The target is a protein from an unclassified member of Candidatus Bathyarchaeota that contains the N-terminal domain of the transcription regulator TrmB.

Its sequence, which may cover just one domain, is: MLYVKRGSGFCMPLSKFEALVLMALAREGPLTITGIRRHTGISPSAVYTAVRGLRVKGLVVEEQEKEFPFRRFITATEKGLKVAGLLRDVEKLLQGG

Our binder is an antibody Fv, and it starts as: VH: EVQLVQSGPELKKPGASVKVSCKASGYTLTSHLINWVRQAPGQGLEWMGWILIYDGDPTYADDFKGRFVFSLDTSVSTAYLQISSLKAEDTAVYYCERITEYNNWGQGTLVTVSS VL: DIQVTQSPSSLSASVGDRVTITCITSTDINVVRNWYQQKPGKVPKLLISGFSNLQPGVPSRFSGSGSGTDFTLTISSLQPEDVATYYCLQRRVLTSTFGQGTKVEIK

This is the structural model for those sequences.
């Protein structure tokens, strides 16, 4: 039997949770981890993991406030906003719209 | 579609206070960021800060820490800008803006402070 | 402590001319860069968000570009309806800063 060796197989560019978090940030602007949880409904550990993955990909950045209460905010980068727009277009096409 | 409708123009004397409202329609206010922007007559746009709707906690630009207070009432989908101890230099158009990819602006509220 | 310097402060050009407006920032930290158009007596309108994302309904003669601390708005062929004041905005996670504005007029 001829077995075709897997080269670089197709890999999904973002995980499900990464996509959910990125879309929430694109829609809402800067959010804390708590805000991301509220908009996505996913667990704190899943949000943390997704944010880390997005940051490694250059799709989000974070910054801590200089003054009390020192909240840590996460927002989409310019690249992140572009990726979110493309994902939204894919979603619309799949819904027949 | 989100629409932002602001309260009407205000004429005030120095030392008074004013409260500008910005009512959102189309979605509940709790899912949106509201940006406040000032434009003095003949001048450019100045970012004043923003408020996180679900937290109710504001962030102010350095020049607007003090007499300027952002607040919200989620039960009526309305954000507020209150300015205390009004000065003549507070005369400006004040805009609310929804910070999203759609970037919707209110129509502006003229506040005039004169003797 | 972000500073944004927009140039020129005003310009006058003929219909069909290529127009370039530049904003320079004091830092190149990861930011969102927007361009706004404000016609006389109107509210500001977002033209370009993020890295060169043209908003729906904005003519293709408008484009944005940039790298590092510099970013530009280009109108490839100026039209009479483009008479307006143009503002850049640099937004970091927690702060935003508008440029001073560029008034564009037709000769």
């Amino acid at each position: 039997m001829l077995y075709v060796k897997r080269g670089s197989g197709f890999c999904m560019p973002l995980s499900k949770f990464e996509a959910l978090v990125l879309m929430a940030l694109a829609r809402e602007g800067p959010l804390t981890i708590t805000g991301i949880r509220r908009h996505t409904g996913i667990s704190p550990s899943a949000v943390y993991t997704a944010v880390r993955g997005l940051r490694v990909k250059g799709l989000v950045v974070e910054e801590q406030e200089k003054e009390f209460p020192f909240r840590r905010f996460i927002t989409a980068t310019e690249k992140g906003l572009k990726v979110a727009g493309l994902l939204r277009d894919v979603e619309k096409l799949l819904q027949g719209g | 579609e989100v629409q932002l409708v602001q309260s009407g123009p205000e004429l005030k004397k120095p030392g008074a206070s004013v409260k500008v409202s910005c009512k959102a329609s189309g979605y509940t206010l709790t899912s949106h960021l509201i940006n406040w922007v000032r434009q003095a007559p003949g001048q450019g746009l100045e970012w004043m800060g923003w408020i996180l709707i679900y937290d109710g906690d504001p962030t102010y630009a350095d020049d607007f820490k003090g007499r300027f207070v952002f607040s919200l009432d989620t039960s009526v989908s309305t954000a507020y800008l209150q300015i205390s101890s009004l000065k003549a230099e507070d005369t400006a158009v004040y805009y609310c803006e929804r910070i999203t990819e759609y970037n919707n602006w209110g129509q502006g509220t003229l506040v005039t402070v004169s003797s | 402590d972000i500073q944004v310097t927009q140039s020129p402060s005003s310009l006058s050009a003929s219909v069909g001319d290529r127009v370039t407006i530049t904003c320079i920032t004091s830092t190149d930290i990861n930011v969102v860069r927007n361009w706004y158009q404000q016609k006389p007596g109107k509210v500001p309108k977002l033209l370009i968000s993020g890295f060169s994302n043209l908003q729906p309904g904005v003519p293709s003669r408008f484009s944005g570009s940039g790298s590092g601390t510099d970013f530009t708005l280009t109108i490839s062929s100026l039209q009479p309806e483009d008479v307006a004041t143009y503002y850049c905005l640099q937004r970091r996670v927690l702060t935003s800063t508008f440029g001073q504005g560029t008034k564009v007029e037709i000769k």

Numbering runs sequentially along each chain, with no antibody scheme. Binder residues carry VH or VL, and all others belong to the target.

The site spans helices, strands and loops. VH faces the loop around Pro30, with Arg27, Arg38, Arg71 and Arg88 within reach. VL faces the strands bearing Glu63, Phe73 and Thr75, and the helix bearing Glu78. Every structure and outcome we discuss is computed, with designs judged at their modelled interface, and nothing is measured. Each trial mutates the best design so far, which we call the reference.

## Trial 1: VH 57 and 59

We begin in CDR-H2 with VH Asp57 to Pro and VH Thr59 to Leu. The aspartate rests against Arg71, and the threonine only grazes Glu65.

The predicted effect is positive, and this becomes the reference. The proline packs against Pro69 and Arg71, the leucine lies against Glu65, and the backbone at both VH 55 and VH 57 now hydrogen-bonds to Arg71. A stiffer loop and more nonpolar contact could each contribute.

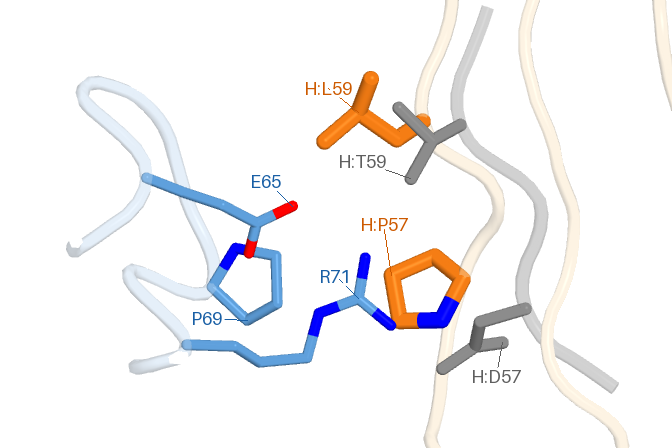
VH Asp57 to Pro and VH Thr59 to Leu beside Glu65, Pro69 and Arg71, with old side chains gray, new ones orange and target residues blue. In every panel, a dashed line is a polar contact in that particular model; the discussion ignores those that don't recur across predictions.

## Trial 2: VH 55 and VL 31

Next come VH Asp55 to Ser and VL Val31 to Lys. The aspartate has a salt bridge to Arg38, besides its bond to Arg71. The valine packs against Thr75 and shares a backbone hydrogen bond with Glu78.

This variant is expected to be a weaker binder. Serine keeps the Arg71 bond but loses the salt bridge, while lysine merely brushes Glu78 despite their opposite charges. Either loss could be responsible.

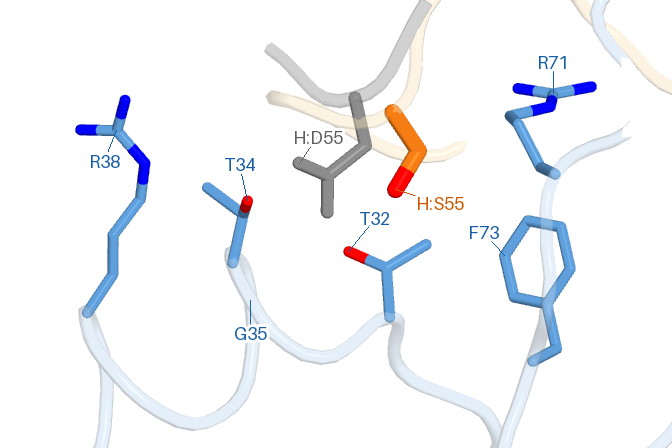
VH Asp55 to Ser, near Thr32, Arg38 and Arg71.

## Trial 3: VH 101, VL 33 and VL 93

Here we make VH Glu101 to Asp, VL Arg33 to His and VL Val93 to Leu. The glutamate pairs with Arg88 and bonds backbone to backbone with Arg27. The arginine holds Glu78 by salt bridge, hydrogen bond and packing. The valine, in CDR-L3, sits on a strand patch formed by Val61, Glu62, Glu63, Phe73 and Thr75.

The result is inferior by the score. Aspartate still reaches Arg88 but drops the Arg27 bond, histidine makes no lasting contact, and leucine trades the patch for a backbone bond to Glu63. Histidine is probably too short and too weakly charged, and leucine too long, though we cannot divide the blame.

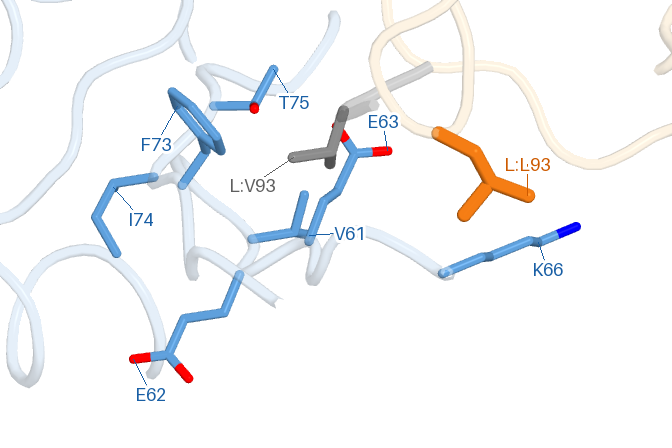
VL Val93 to Leu, with Val61, Glu63, Phe73 and Thr75.

## Trial 4: VH 99 and VL 94

Now consider VH Ile99 to Thr and VL Leu94 to Ile. The first residue skims Glu28 and Gly29, and the second packs against Glu63, Glu65 and Phe73.

The predicted effect is neutral, so the reference stands. Threonine stays marginal, while the new isoleucine keeps the leucine's partners and adds Gln64. A similar hydrophobic side chain seems to do the same job.

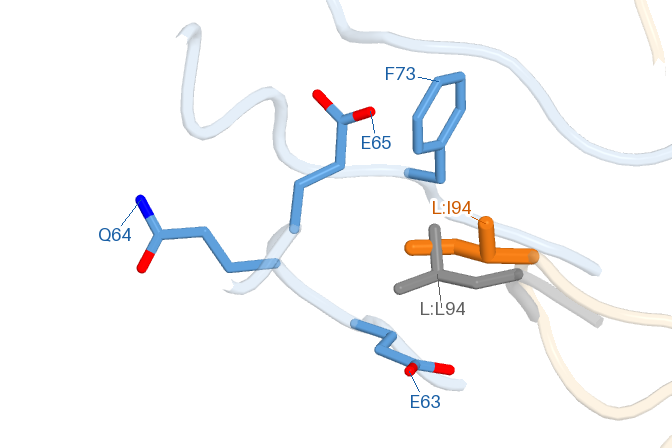
VL Leu94 to Ile, among Glu63, Gln64, Glu65 and Phe73.

## Trial 5: VH 58 and VL 91

We try VH Pro58 to Glu and VL Arg91 to Tyr. The proline lightly touches Arg71, as the arginine does Gly29, Pro30 and Thr75.

By the score, the pair is inferior. Neither replacement settles against the target. Such faint lost contacts explain little, and the original residues may matter for loop shape.

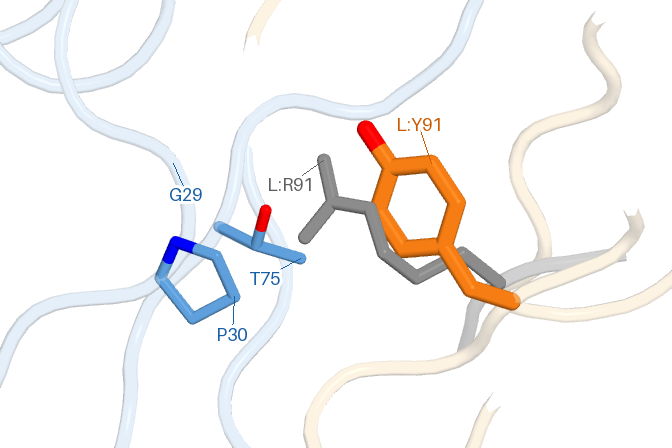
VL Arg91 to Tyr, near Gly29, Pro30 and Thr75.

## Trial 6: VH 55 and VL 93

The mutations are VH Asp55 to Arg and VL Val93 to Ala, at the residues that pair with Arg38 and cover the strand patch.

A weaker binder is expected. The arginine finds no stable partner, and alanine reaches only Phe73 and Thr75, though VH Trp50 gains contact with Arg71. A positive charge near target arginines and an underfilled patch are both plausible costs.

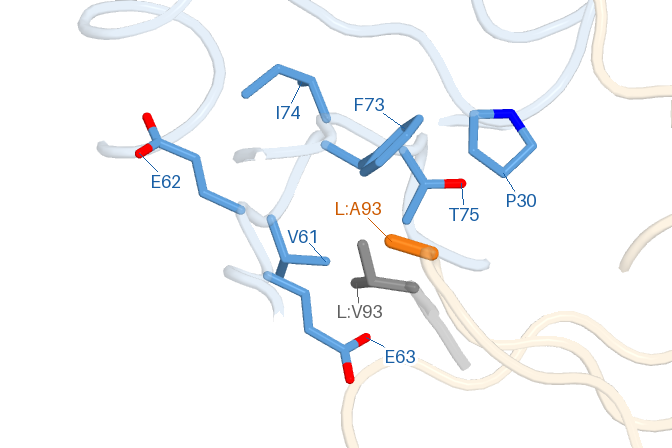
VL Val93 to Ala, facing Val61, Glu63, Phe73 and Thr75.

## Trial 7: VH 50 and 59

We move a tryptophan, with VH Trp50 to Val and VH Leu59 to Trp. The original residues lie against Phe73 and Glu65, respectively.

The predicted effect is negative. Valine falls short of Phe73, and the new tryptophan hardly meets Glu65. VH His32 gains a bond to Glu28, but packing is lost at VH Pro57, VL Val93 and VL Leu94. Shifting this much bulk apparently disturbs the neighbours.

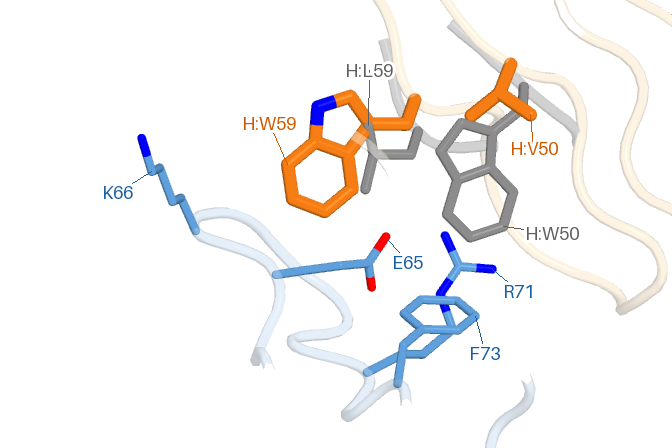
VH Trp50 to Val and VH Leu59 to Trp, with Glu65, Arg71 and Phe73.

## Trial 8: VL 50 and 94

Here are VL Gly50 to Glu and VL Leu94 to Glu. The glycine sits just at the edge of Glu78 and Leu81, and the leucine lies across Glu63, Glu65 and Phe73.

This design is expected to be a much weaker binder. No reliable pose emerges, so we cannot read new contacts. Both mutations put negative charge beside target glutamates, which makes repulsion a reasonable guess.

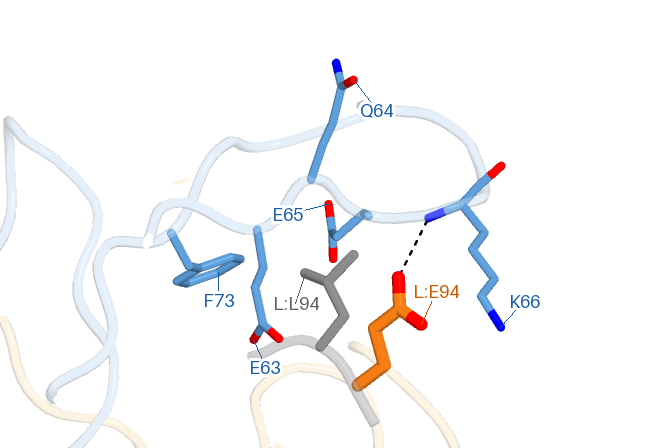
VL Leu94 to Glu, shown with Glu63, Glu65 and Phe73.

## Trial 9: VH 31 and VL 33

We combine VH Ser31 to Ala with VL Arg33 to Pro. The serine grazes Glu28, Arg38 and His39, while the arginine grips Glu78.

The combination is inferior by the score. Alanine remains peripheral and proline lets go of Glu78, despite gains at VH His32 and VH Asp55. As in trial 3, losing this charge pair is a likely cost, and proline may also distort CDR-L1.

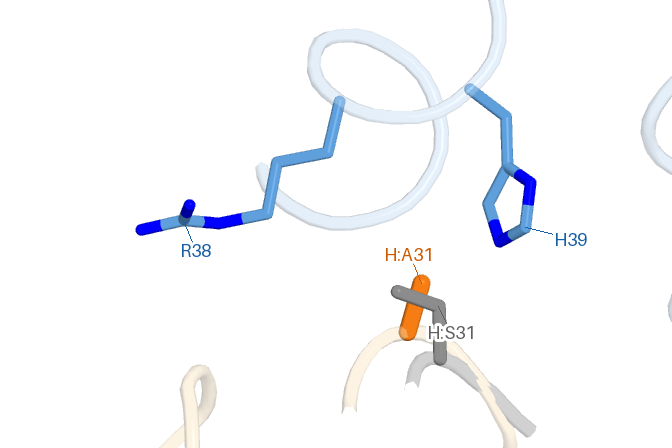
VH Ser31 to Ala, near Arg38 and His39.

## Trial 10: VH 31 and 55

Now VH Ser31 to Tyr accompanies VH Asp55 to Arg. Again, the serine is barely engaged, and the aspartate holds Arg38 and Arg71.

The score is essentially unchanged, and we keep the reference. Tyrosine packs against Gly35 and Arg38, and its backbone bonds to His39. The arginine only skims Arg71, and VH Leu52 leaves Phe73. The tyrosine's gains may offset those losses.

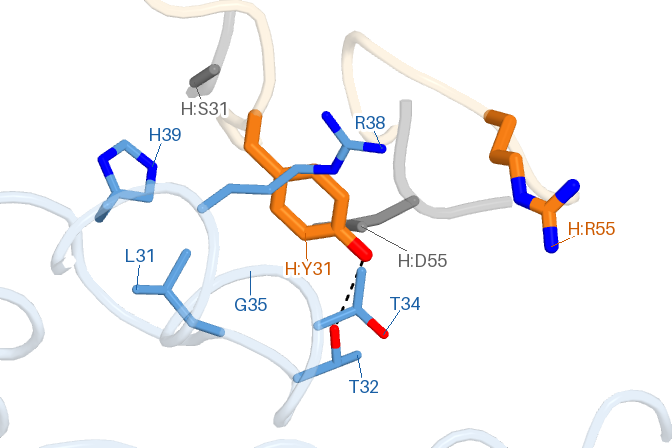
VH Ser31 to Tyr and VH Asp55 to Arg, with Gly35, Arg38 and His39.

## Trial 11: VL 50 and 93

Take VL Gly50 to Tyr, at the fringe of Glu78 and Leu81, and VL Val93 to Lys, on the strand patch.

Here the predicted effect is negative. Tyrosine reaches Leu81, while lysine abandons the patch, touching Lys66 and bonding to Glu63 through its backbone. The pose shifts, costing VL Arg33 its backbone bond to Glu78 and VL Leu94 its contact with Glu65. The added bulk probably does not fit the original arrangement.

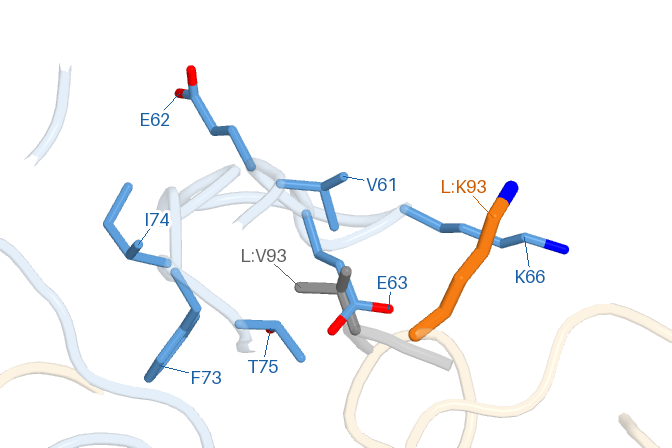
VL Val93 to Lys, with Glu63, Lys66, Phe73 and Thr75.

## Trial 12: VH 33 and 55

We make VH Leu33 to Arg and VH Asp55 to Glu. The leucine rests on Pro30, and the aspartate engages Arg38 and Arg71.

The variant is expected to be a stronger binder and becomes the reference. Arginine keeps the Pro30 packing and hydrogen-bonds to the backbone of Glu28 and Pro30. Glutamate gives up the Arg38 salt bridge but keeps the Arg71 bond, hydrogen-bonds to Thr32's side chain and backbone, and packs against Leu31, Thr32 and Phe73. VH Leu52 comes off Phe73. Longer polar side chains seem able to reach this loop's backbone, though neither is tested alone.

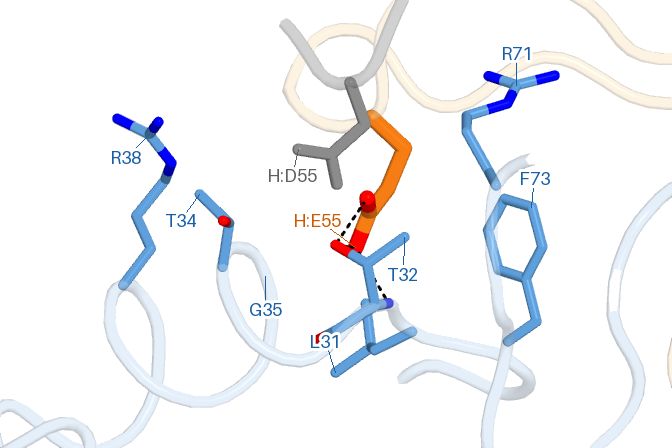
VH Asp55 to Glu, with Leu31, Thr32, Arg38, Arg71 and Phe73.

## Trial 13: VH 33, 55 and 57

Next are VH Arg33 to Val, VH Glu55 to Trp and VH Pro57 to Glu. The first two bond to the stretch from Glu28 to Thr32, and the proline holds Pro69 and Arg71.

The design is far inferior by the score. Valine scarcely reaches Pro30, tryptophan lies against Thr34, and glutamate only packs against Arg71. The hydrogen bonds from all three positions disappear, which probably explains the size of the drop.

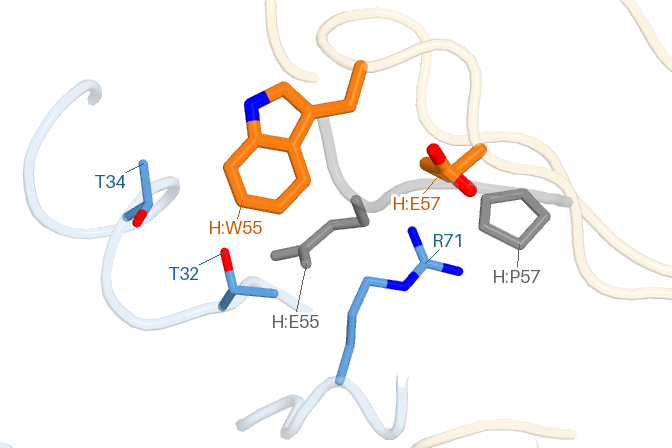
VH Glu55 to Trp and VH Pro57 to Glu near Thr32, Thr34 and Arg71, with the old binder laid onto the new pose.

## Trial 14: VL 51 and 93

We try VL Phe51 to Ala and VL Val93 to Pro. The phenylalanine leans on Glu78, and the valine covers the strand patch.

The predicted effect is negligible, and the reference stays. Alanine barely reaches Glu78, but proline preserves the whole patch, as leucine, alanine and lysine do not. Being close to valine in size is probably what lets it fit.

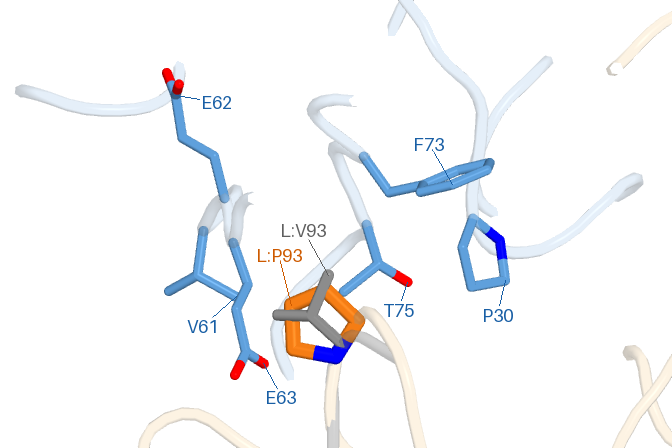
VL Val93 to Pro, against Val61, Glu62, Glu63, Phe73 and Thr75.

## Trial 15: VL 31, 51 and 93

We repeat VL Phe51 to Ala and VL Val93 to Pro, adding VL Val31 to Ala. That valine touches Thr75 and bonds to the backbone of Glu78.

This version is superior by the score, and all three mutations enter the reference. The repeated pair behaves as before. VL Ala31 keeps the backbone bond but leaves Thr75, and VH Glu55 loses touch with Leu31. Comparison with trial 14 credits VL Ala31, at least in this company. The contacts do not explain why, though a smaller side chain may relieve crowding.

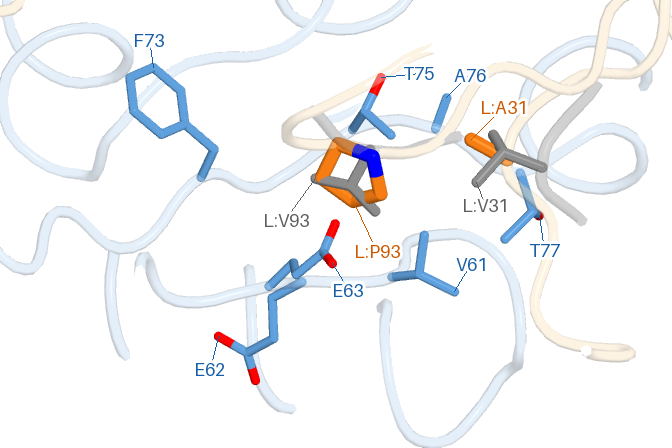
VL Val93 to Pro and VL Val31 to Ala, with Glu63, Phe73, Thr75 and Thr77.

## Trial 16: VL 52 and 92

Consider VL Ser52 to Asp and VL Arg92 to Tyr. In the reference, they only brush Lys82 and Glu63, respectively.

We expect a weaker binder from this pair. Aspartate forms a salt bridge with Lys82, and tyrosine stays marginal. VL Pro93 gains a backbone bond to Thr75 but slips off Glu62 and Phe73, and VL Ala31 loses its Glu78 bond. Those losses seem to outweigh the new charge pair.

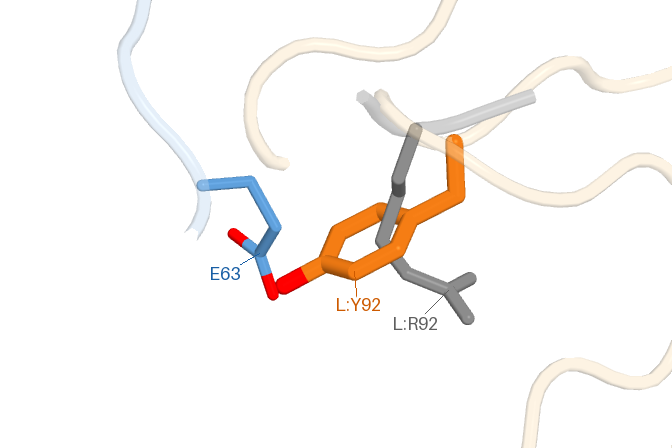
VL Arg92 to Tyr, beside Glu63.

## Trial 17: VH 100 and 102

In CDR-H3, we make VH Thr100 to Asn and VH Tyr102 to Gly. The threonine grazes Arg27, and the tyrosine has no persistent target contact.

The predicted effect is positive, giving a new reference. Asparagine hydrogen-bonds to the backbone of Arg27 and Gly29, a job that suits its amide. Glycine makes no contact, but it may help the loop adjust.

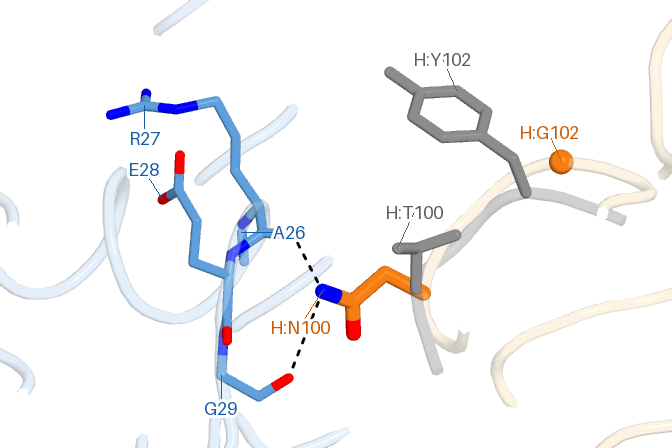
VH Thr100 to Asn and VH Tyr102 to Gly, near Ala26, Arg27, Glu28 and Gly29.

## What this target wants

The best design comes from trial 17 and is expected to be a much stronger binder than the start, with a confidently modelled interface. It carries VH Arg33, Glu55, Pro57, Leu59, Asn100 and Gly102, along with VL Ala31, Ala51 and Pro93.

Its sequence is: VH: EVQLVQSGPELKKPGASVKVSCKASGYTLTSHRINWVRQAPGQGLEWMGWILIYEGPPLYADDFKGRFVFSLDTSVSTAYLQISSLKAEDTAVYYCERINEGNNWGQGTLVTVSS VL: DIQVTQSPSSLSASVGDRVTITCITSTDINAVRNWYQQKPGKVPKLLISGASNLQPGVPSRFSGSGSGTDFTLTISSLQPEDVATYYCLQRRPLTSTFGQGTKVEIK

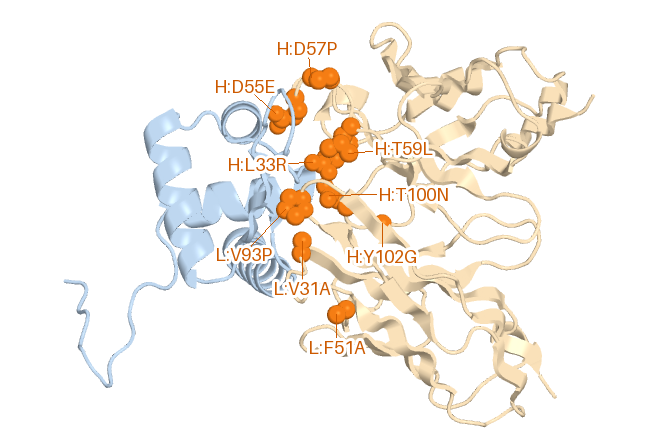
The whole final complex, with the target pale blue, the binder pale orange and side chains that differ from the start as orange spheres.

The predictions favor polar side chains that reach the target's backbone from Arg27 to Thr32, notably VH Asn100 and VH Glu55. VH Arg33 arrives with a gain too, although in the final model it only packs against Pro30. They also favor keeping opposite charges paired: VL Arg33 with Glu78, VH Glu101 with Arg88 and, in the final model, VL Arg92 with Glu63.

Along the strands and the loop joining them, fit appears to matter most. The favored residues are valine or proline at VL 93, leucine or isoleucine at VL 94, tryptophan at VH 50 against Phe73, proline at VH 57 and leucine at VH 59. VL 31 does best small, with its backbone bond to Glu78 intact.

Since the mutations come in groups, the warnings are inferences. The predictions argue against acids at VL 50 and 94 beside the target's glutamates, long or undersized side chains at VL 93, stripping the hydrogen bonds around Thr32 and Arg71, and gaining a peripheral salt bridge at the expense of central packing.